The target is a bacterial transglycosylase SLT domain-containing protein, with this sequence: MPAIDIPPPQQERIVCSITAAAKYDVPANIVLAIAEKEGGKPGQWVRNTNGTHDVGPMQFNTSYLNQLAKYGITPEDVASSGCYSYDLAAWRLAVHIKNDKGDLWTKVANYHSRTPYYNEVYKADLMVRANKWADWLDAFLKGGIVEVVQVQPEPITPEYQKSMQMHTASMTYVPRKIMVSSD

The starting binder is a nanobody, numbered sequentially along its chain rather than by an antibody scheme: QVQLVESGGGLVQAGGSLRLSCAASRRTFRTYTVAWFRQAPGKEREFVAKILPYNGRTTYGDSVKGRFTISRDNAEYLVYLQMDSLKPEDTAVYYCAASKFPFIPLGEEGYDYWGQGTQVTVSS

This is the structural model for those sequences.
Amino acid sequence: MPAIDIPPPQQERIVCSITAAAKYDVPANIVLAIAEKEGGKPGQWVRNTNGTHDVGPMQFNTSYLNQLAKYGITPEDVASSGCYSYDLAAWRLAVHIKNDKGDLWTKVANYHSRTPYYNEVYKADLMVRANKWADWLDAFLKGGIVEVVQVQPEPITPEYQKSMQMHTASMTYVPRKIMVSSD
Amino acid sequence: QVQLVESGGGLVQAGGSLRLSCAASRRTFRTYTVAWFRQAPGKEREFVAKILPYNGRTTYGDSVKGRFTISRDNAEYLVYLQMDSLKPEDTAVYYCAASKFPFIPLGEEGYDYWGQGTQVTVSS
Repeated sequence: MPAIDIPPPQQERIVCSITAAAKYDVPANIVLAIAEKEGGKPGQWVRNTNGTHDVGPMQFNTSYLNQLAKYGITPEDVASSGCYSYDLAAWRLAVHIKNDKGDLWTKVANYHSRTPYYNEVYKADLMVRANKWADWLDAFLKGGIVEVVQVQPEPITPEYQKSMQMHTASMTYVPRKIMVSSD
Repeated sequence: QVQLVESGGGLVQAGGSLRLSCAASRRTFRTYTVAWFRQAPGKEREFVAKILPYNGRTTYGDSVKGRFTISRDNAEYLVYLQMDSLKPEDTAVYYCAASKFPFIPLGEEGYDYWGQGTQVTVSS
């Protein structure tokens, strides 16, 4: 789809996911894959059978958010439009990648569940999405999906484009890291 | 490297007002939690105020709530601390600090980046 045809909510998801990934030094295609799979919207509250809710663009569960309340994070913060929910999600992912044991995909899928069955189901789906987003990011950097970035105030610099040309090691998975200039 | 530069400190009479500024890089301004702390002579550093990235939600220390206001200037990439109804007890070195993490750090240990500080002196 051409960049100028992307609806504003999808543009927000894309730009916020890329920004958050760069901030926490995690693969942008993985953050994009998680955002796509969660599929939430600003202001969205989805009730679960156990009485909890999944909140906002990244569908954070209220039980998890309650554990963060002592740090002053609220469901309203997470439900808001803009990048806050994506920033929190990328941070959570980075903690799993840094601290958990196992291969990359097991660690990434711990974002969803540490239970082996649910972890395997989540990673299998996420790998498909991440490969698609890897191709999209390659096209984005080469084909100038600049208008999506230009809707946001932080355009992709030539230094970014050069750093994103890092070689990939696997046909089934290609991590994408975005190097952000110091300013 | 994240760089934070405070300005606006000085001498002011009790009951007066003063506005501090914190200049930050565009990325730090947009994506980090920014906070003000202060340290009076012989005392531990005290949390004053913080502002979250993106949605701009603010939090204040009990001793300054209702008198101080933290805000952003998006055009200039500045975070302000407006200090009204100043008291001699507000005399301190004021520090701008930043945290990468999206949740609100509870104390100074959650802030990895600090400015050099600016002196505020409130005369009686």

The site lies largely on helices, which carry target residues such as K23, Y24, L68, Y71, D77, C83, Y84, D87, L88, W91, Y160 and H167. Loops contribute others, including G72, I73, E154, T157 and D183. Every structure and binding outcome here is computed, and none is measured. Each variant is built on the baseline, meaning the best design so far, and compared with it. The starting design, our first baseline, has no reliable modelled pose.

In silico, the R57G variant's affinity declines relative to the baseline. The substitution strips a long, positive side chain from the binder's CDR2 and frees the backbone. Neither design docks convincingly, so contacts cannot explain the decline. R57 stays.

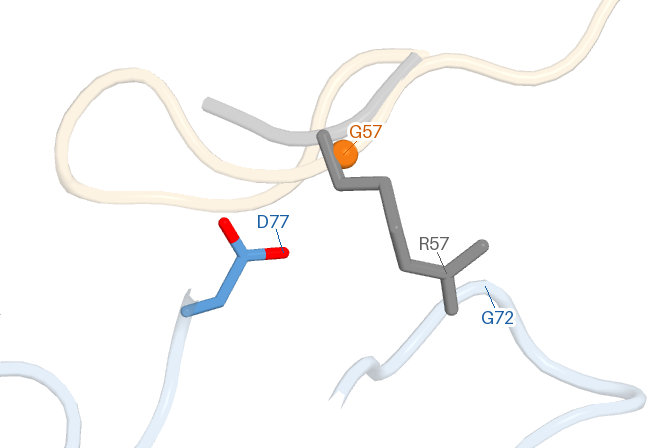
R57G near target G72 and D77, with the old binder laid onto the new pose; in the close-ups, the old side chain is gray, the new one orange and target residues blue. These views use one predicted model apiece and draw its polar contacts as dashes; the text goes by what most predictions agree on, which may be fewer bonds.

In the T31E variant, the predicted bond with the target is weaker than in the baseline. A small polar residue in CDR1 becomes longer and negatively charged. Again there is no trustworthy pose to interpret, and T31 is retained.

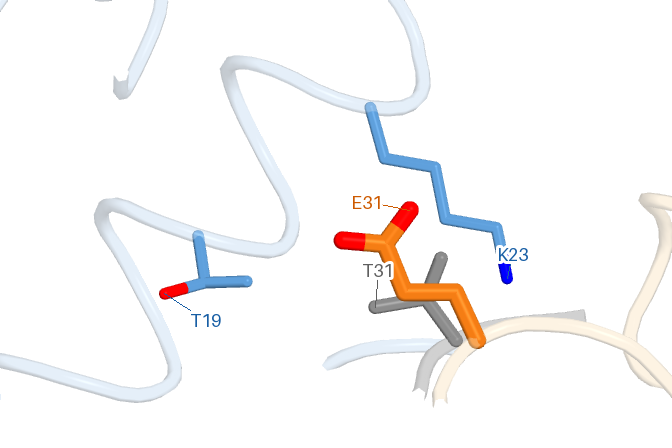
T31E, with target T19 and K23.

With T28S, the binder is predicted to outperform the baseline. This CDR1 substitution removes just a methyl group. A pose now emerges, but S28 makes no consistent contact with the target, so any benefit is probably indirect, perhaps through the shape of the loop. T28S is carried forward.

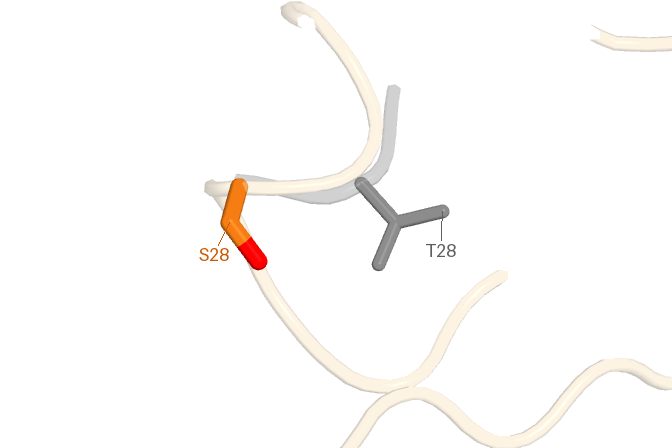
T28S, with the old binder laid onto the new pose and no target residue close enough to draw.

Computed affinity improves when Y32F and I104G are made together. In CDR1, Y32 has no lasting contact, whereas F32, lacking the hydroxyl, rests against target K23, whose long hydrocarbon stem can suit a nonpolar ring. In CDR3, I104 packs against target G72 and forms a backbone-to-backbone hydrogen bond with target Y71, while G104 only grazes Y71. One position gains contact and the other loses it, and we cannot assign the credit to either. Both substitutions join the baseline.

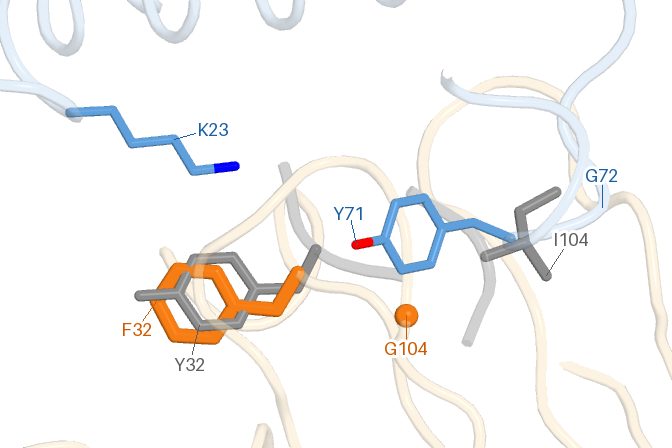
Y32F and I104G, with target K23, Y71 and G72.

In the Y54N variant, the modelled bond is far weaker than in the baseline. Y54, in CDR2, lies against target C83, Y84 and D87 and hydrogen-bonds to D87. With asparagine, the binder has no dependable pose. Asparagine can form hydrogen bonds but lacks the ring's reach and broad surface, which are probably what this patch needs. Y54 stays.

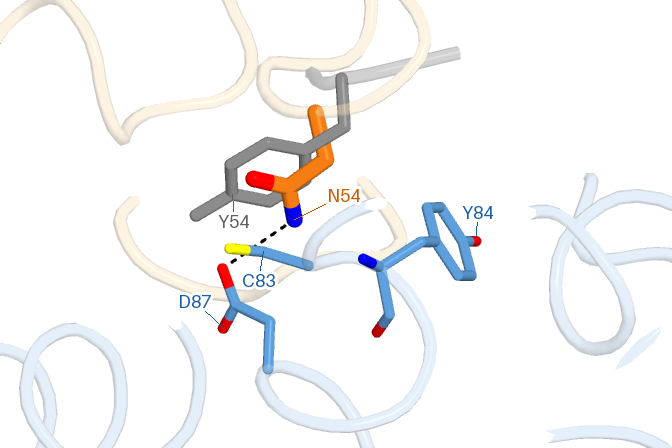
Y54N, with target C83, Y84 and D87.

Given T33V, the binder outperforms the baseline in prediction. This CDR1 substitution trades a hydroxyl for a methyl, and neither residue steadily touches the target. The changes appear elsewhere. Binder L52 gains packing against target I73, binder P102 exchanges packing on target Y84 for W91, and the backbone hydrogen bond of binder K100 moves from target K23 to Y24. Binder Y54 also loses its hydrogen bond to target D87. Valine may help by reseating the neighboring loops, and it is kept.

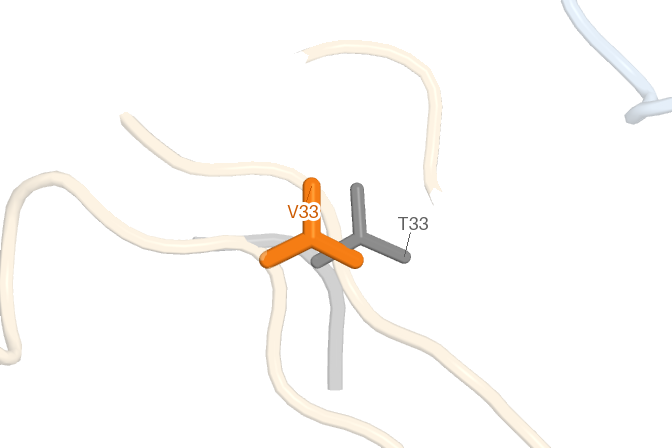
T33V, with no target residue close enough to draw.

In silico, the R57K variant's affinity is on par with the baseline. R57 hydrogen-bonds to the backbone of target G72, and both packs against and forms a salt bridge with target D77. Lysine, also long and positive, reproduces all of this, which plausibly explains the tie. The baseline keeps R57.

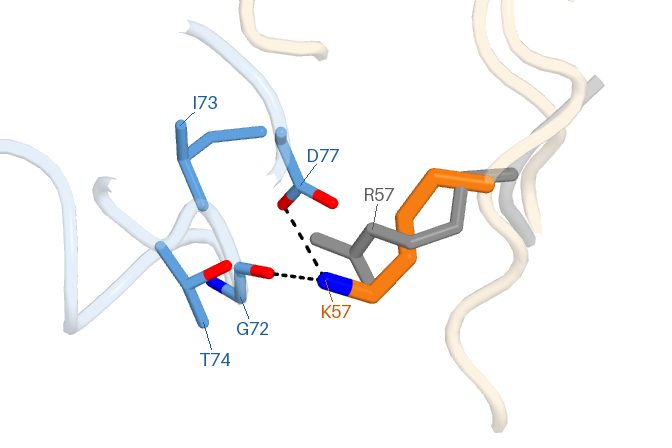
R57K, with target G72, I73, T74 and D77.

In the F103M variant, the predicted bond is much weaker than in the baseline. F103, in CDR3, sits against a hydrophobic patch formed by target L68, Y71, I73 and W91. Methionine touches all of these and adds L88. Elsewhere, binder L52 loses target I73, while the hydrogen bonds from binder Y54 to target D87 and from binder K100 to target K23 return. These contacts do not readily explain so large a drop. One possibility is that a flexible chain holds the patch less firmly than a rigid ring. F103M is discarded.

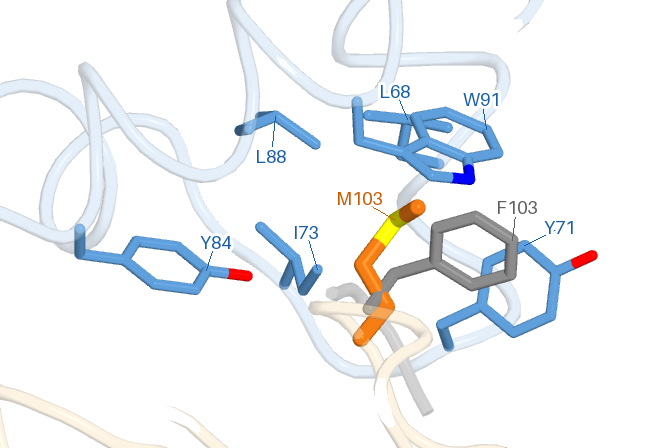
F103M, with target L68, Y71, I73, Y84, L88 and W91.

With R57H, the binder is expected to outperform the baseline. Histidine gives up arginine's salt bridge to target D77 and its hydrogen bond to the G72 backbone, but still packs against D77 and hydrogen-bonds to it. A full positive charge therefore seems unnecessary. A compact polar ring may meet D77 with less loss of freedom than arginine or lysine, while supplying a side chain that glycine lacks. H57 enters the baseline.

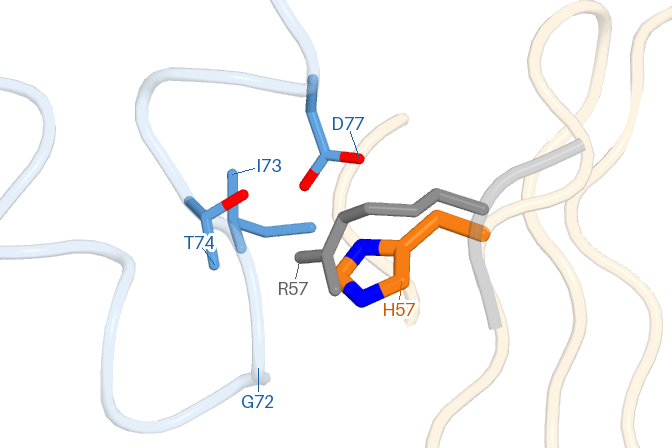
R57H, with target G72, I73, T74 and D77.

The L52K variant's computed affinity falls far below the baseline's. L52, in CDR2, packs against target I73 and Y84. Lysine keeps Y84 but loses I73, instead packing and forming a salt bridge with target D77 and hydrogen-bonding to the G72 backbone. The pose shifts, and the hydrogen bonds from binder Y54 to target D87 and binder K100 to target K23 reappear. New polar contacts apparently cannot repay the loss of a nonpolar fit, so L52 stays.

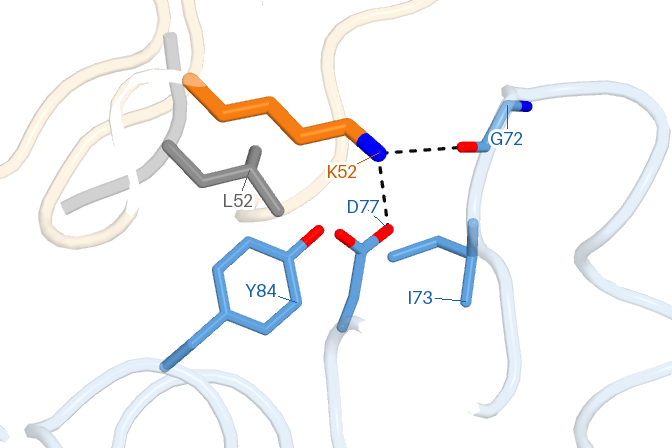
L52K, with target G72, I73, D77 and Y84.

In the Y54V variant, the modelled bond is far weaker than in the baseline. Here Y54 packs against target C83, Y84 and D87 without a hydrogen bond, yet valine still leaves the binder with no reliable pose. A small nonpolar residue serves no better than a small polar one, suggesting that the ring's size and shape matter. Y54 is retained.

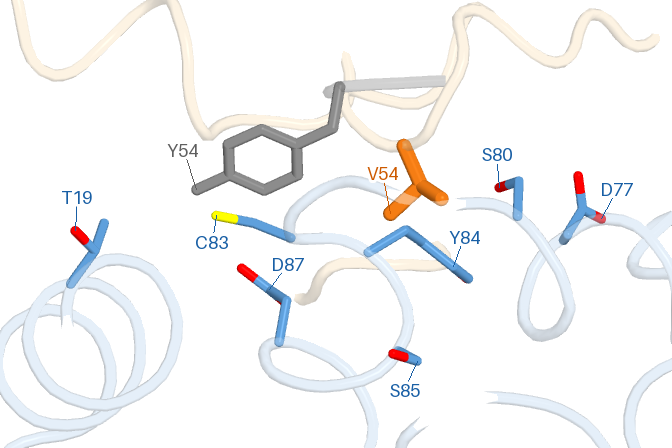
Y54V laid onto the earlier design's pose, with target residues including C83, Y84 and D87.

Carrying both P53L and P102I, the binder is predicted to underperform the baseline by a wide margin. P53, in CDR2, rests on target Y84. P102, in CDR3, packs against target Y84, L88 and W91, and its backbone hydrogen-bonds to Y84. The variant does not settle into a credible pose. Both replacements are hydrophobic, but neither restrains the backbone as proline does. This variant cannot tell us which change does the harm, and both are dropped.

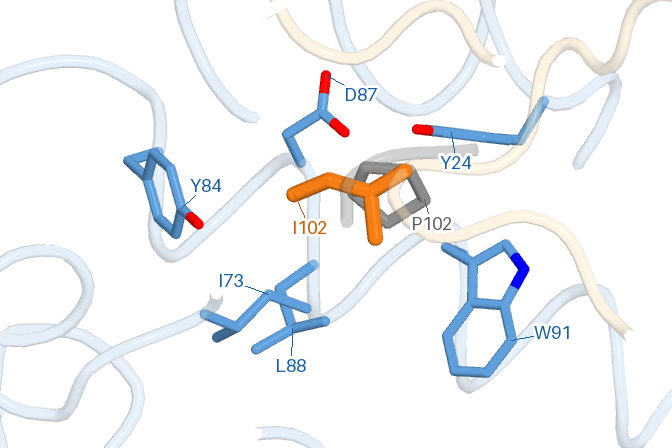
P102I, with target residues including Y84, L88 and W91.

In silico, the P102R variant's affinity declines sharply from the baseline. With the pose now uncertain, proline's contacts with target Y84, L88 and W91 have no clear replacement. Arginine brings bulk and charge to a largely nonpolar spot and, like isoleucine, removes the backbone restraint. A compact, rigid residue seems to be needed, and P102 stays.

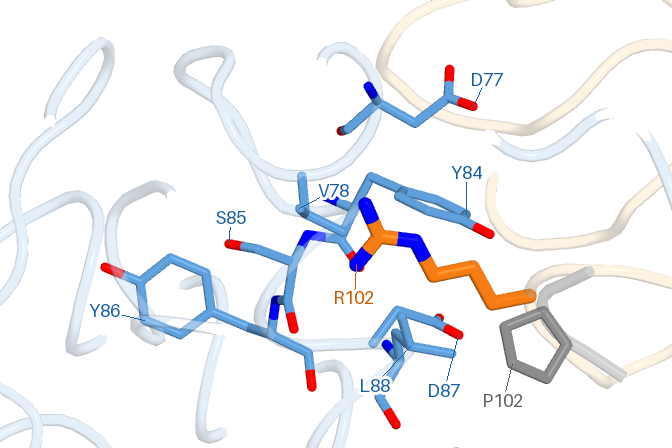
P102R laid onto the earlier design's pose, with target residues including Y84, D87 and L88.

In the F103P variant, the predicted bond is stronger than in the baseline. Proline keeps the contacts with target L68, Y71 and I73, and trades W91 for L88. Its neighbors gain packing too: binder K100 against target K23, binder F101 against target Y71, and binder P102 against target D87. Methionine also reaches L88, so that contact is an unlikely explanation by itself. More plausibly, consecutive prolines stiffen CDR3 in a shape that fits the patch. F103P is carried forward.

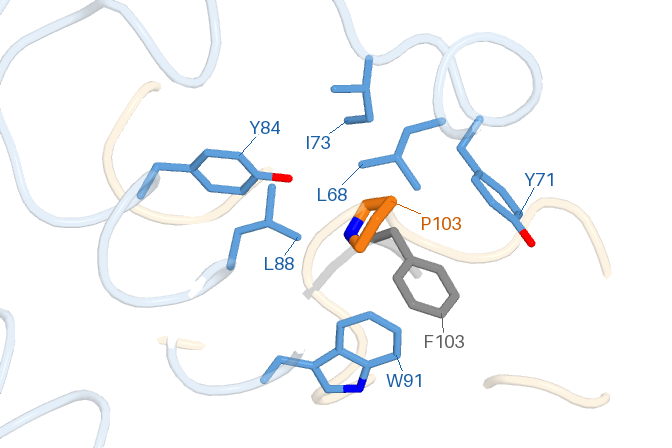
F103P, with target L68, Y71, I73, Y84, L88 and W91.

With P53V, the binder falls far short of the baseline in prediction. Proline's packing against target Y84 gives way to an unresolved pose. Valine is similar in size and also nonpolar, so the likely loss is the backbone shape that proline imposes on CDR2, between L52 and Y54. That reading also fits the earlier variant containing P53L. P53 stays.

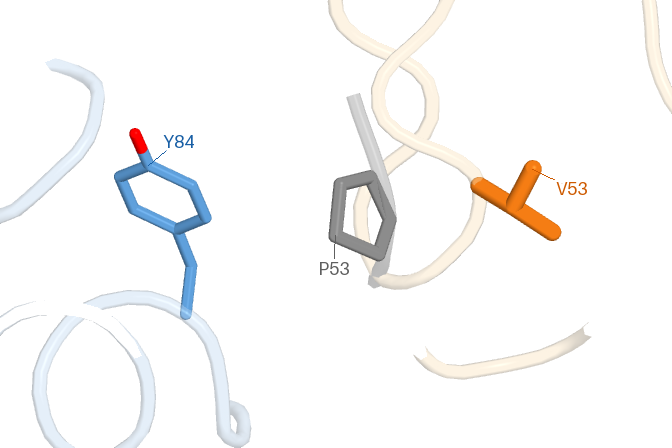
P53V laid onto the earlier design's pose, with target Y84.

Computed affinity for the F101I variant drops steeply from the baseline. F101, in CDR3, packs against the aromatic rings of target Y71 and W91, whereas the isoleucine variant has no convincing pose. A branched aliphatic chain probably cannot replace a flat ring between these partners. F101 is retained.

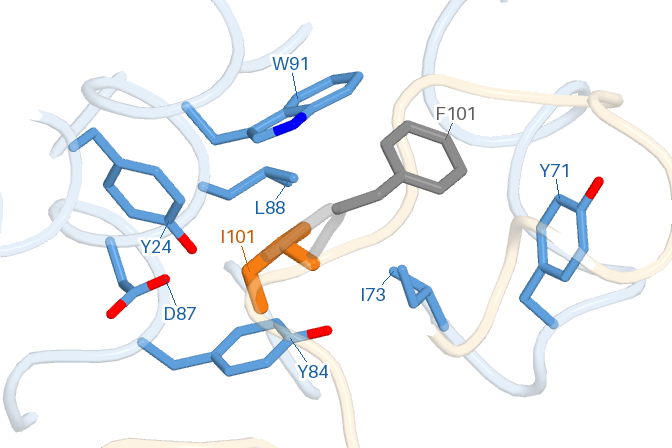
F101I, with target residues including Y71 and W91.

In the F32M variant, the modelled bond is about as strong as in the baseline. Phenylalanine packs against target K23, while methionine only brushes it, and the hydrogen bond from binder framework residue Q116 to target H167 disappears. Neither contact appears decisive. With no clear gain, F32 stays.

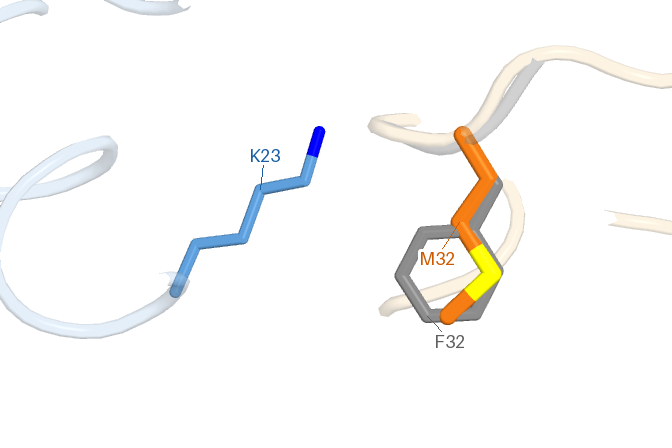
F32M, with target K23.

With S28A and Y54R together, the binder is predicted to perform far worse than the baseline. S28, in CDR1, makes only glancing contact with target D183, while Y54 packs against target C83, Y84 and D87. The variant has no reliable pose. Losing the tyrosine is the likelier cause, given the other replacements at that position, but S28A is never tested alone. Neither is kept.

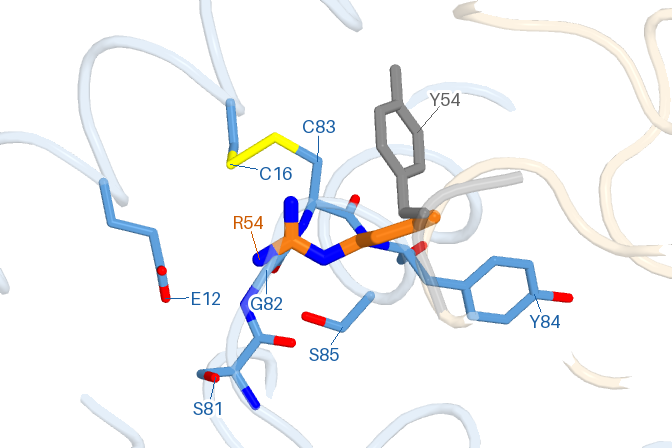
Y54R laid onto the earlier design's pose, with target residues including C83 and Y84.

The best design overall carries T28S, Y32F, T33V, R57H, F103P and I104G. It is predicted to bind far better than the start, with a confidently modelled interface. Its sequence is: QVQLVESGGGLVQAGGSLRLSCAASRRSFRTFVVAWFRQAPGKEREFVAKILPYNGHTTYGDSVKGRFTISRDNAEYLVYLQMDSLKPEDTAVYYCAASKFPPGPLGEEGYDYWGQGTQVTVSS

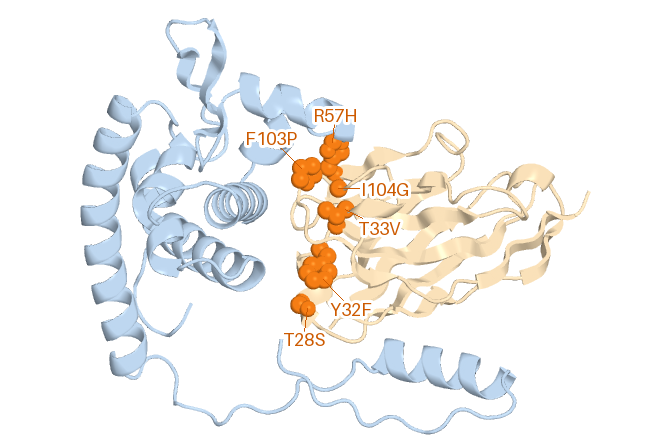
The final complex, with the target pale blue, the binder pale orange and side chains that differ from the start as orange spheres.

For this target, the predictions favor a firmly shaped, mostly nonpolar surface built from CDR3 and CDR2. In CDR3, they favor an aromatic ring at 101 against target Y71 and W91, followed by prolines at 102 and 103, which together cover target Y24, L68, Y71, I73, Y84, D87, L88 and W91. In CDR2, they favor leucine at 52 against target I73 and Y84, proline at 53 against Y84, and tyrosine at 54 across C83, Y84 and D87. At 57, a compact hydrogen-bonding partner for target D77 does best.

CDR1 seems to offer support. Serine at 28 and valine at 33 appear to help indirectly, and position 32, beside target K23, accepts phenylalanine or methionine. The model also places binder R26 in a salt bridge with target D183, and binder framework residues Q3, V5 and S25 against target Y160, though no variant tests them.

The predictions argue against charged residues at binder positions 52 and 102, removing the rings at 54 and 101, replacing the prolines at 53 and 102, or putting flexible methionine at 103. Glycine at 57 and glutamate at 31 also fare worse, though only the starting design tests them. Extra hydrogen bonds and salt bridges are not favored when they come at the expense of the nonpolar fit.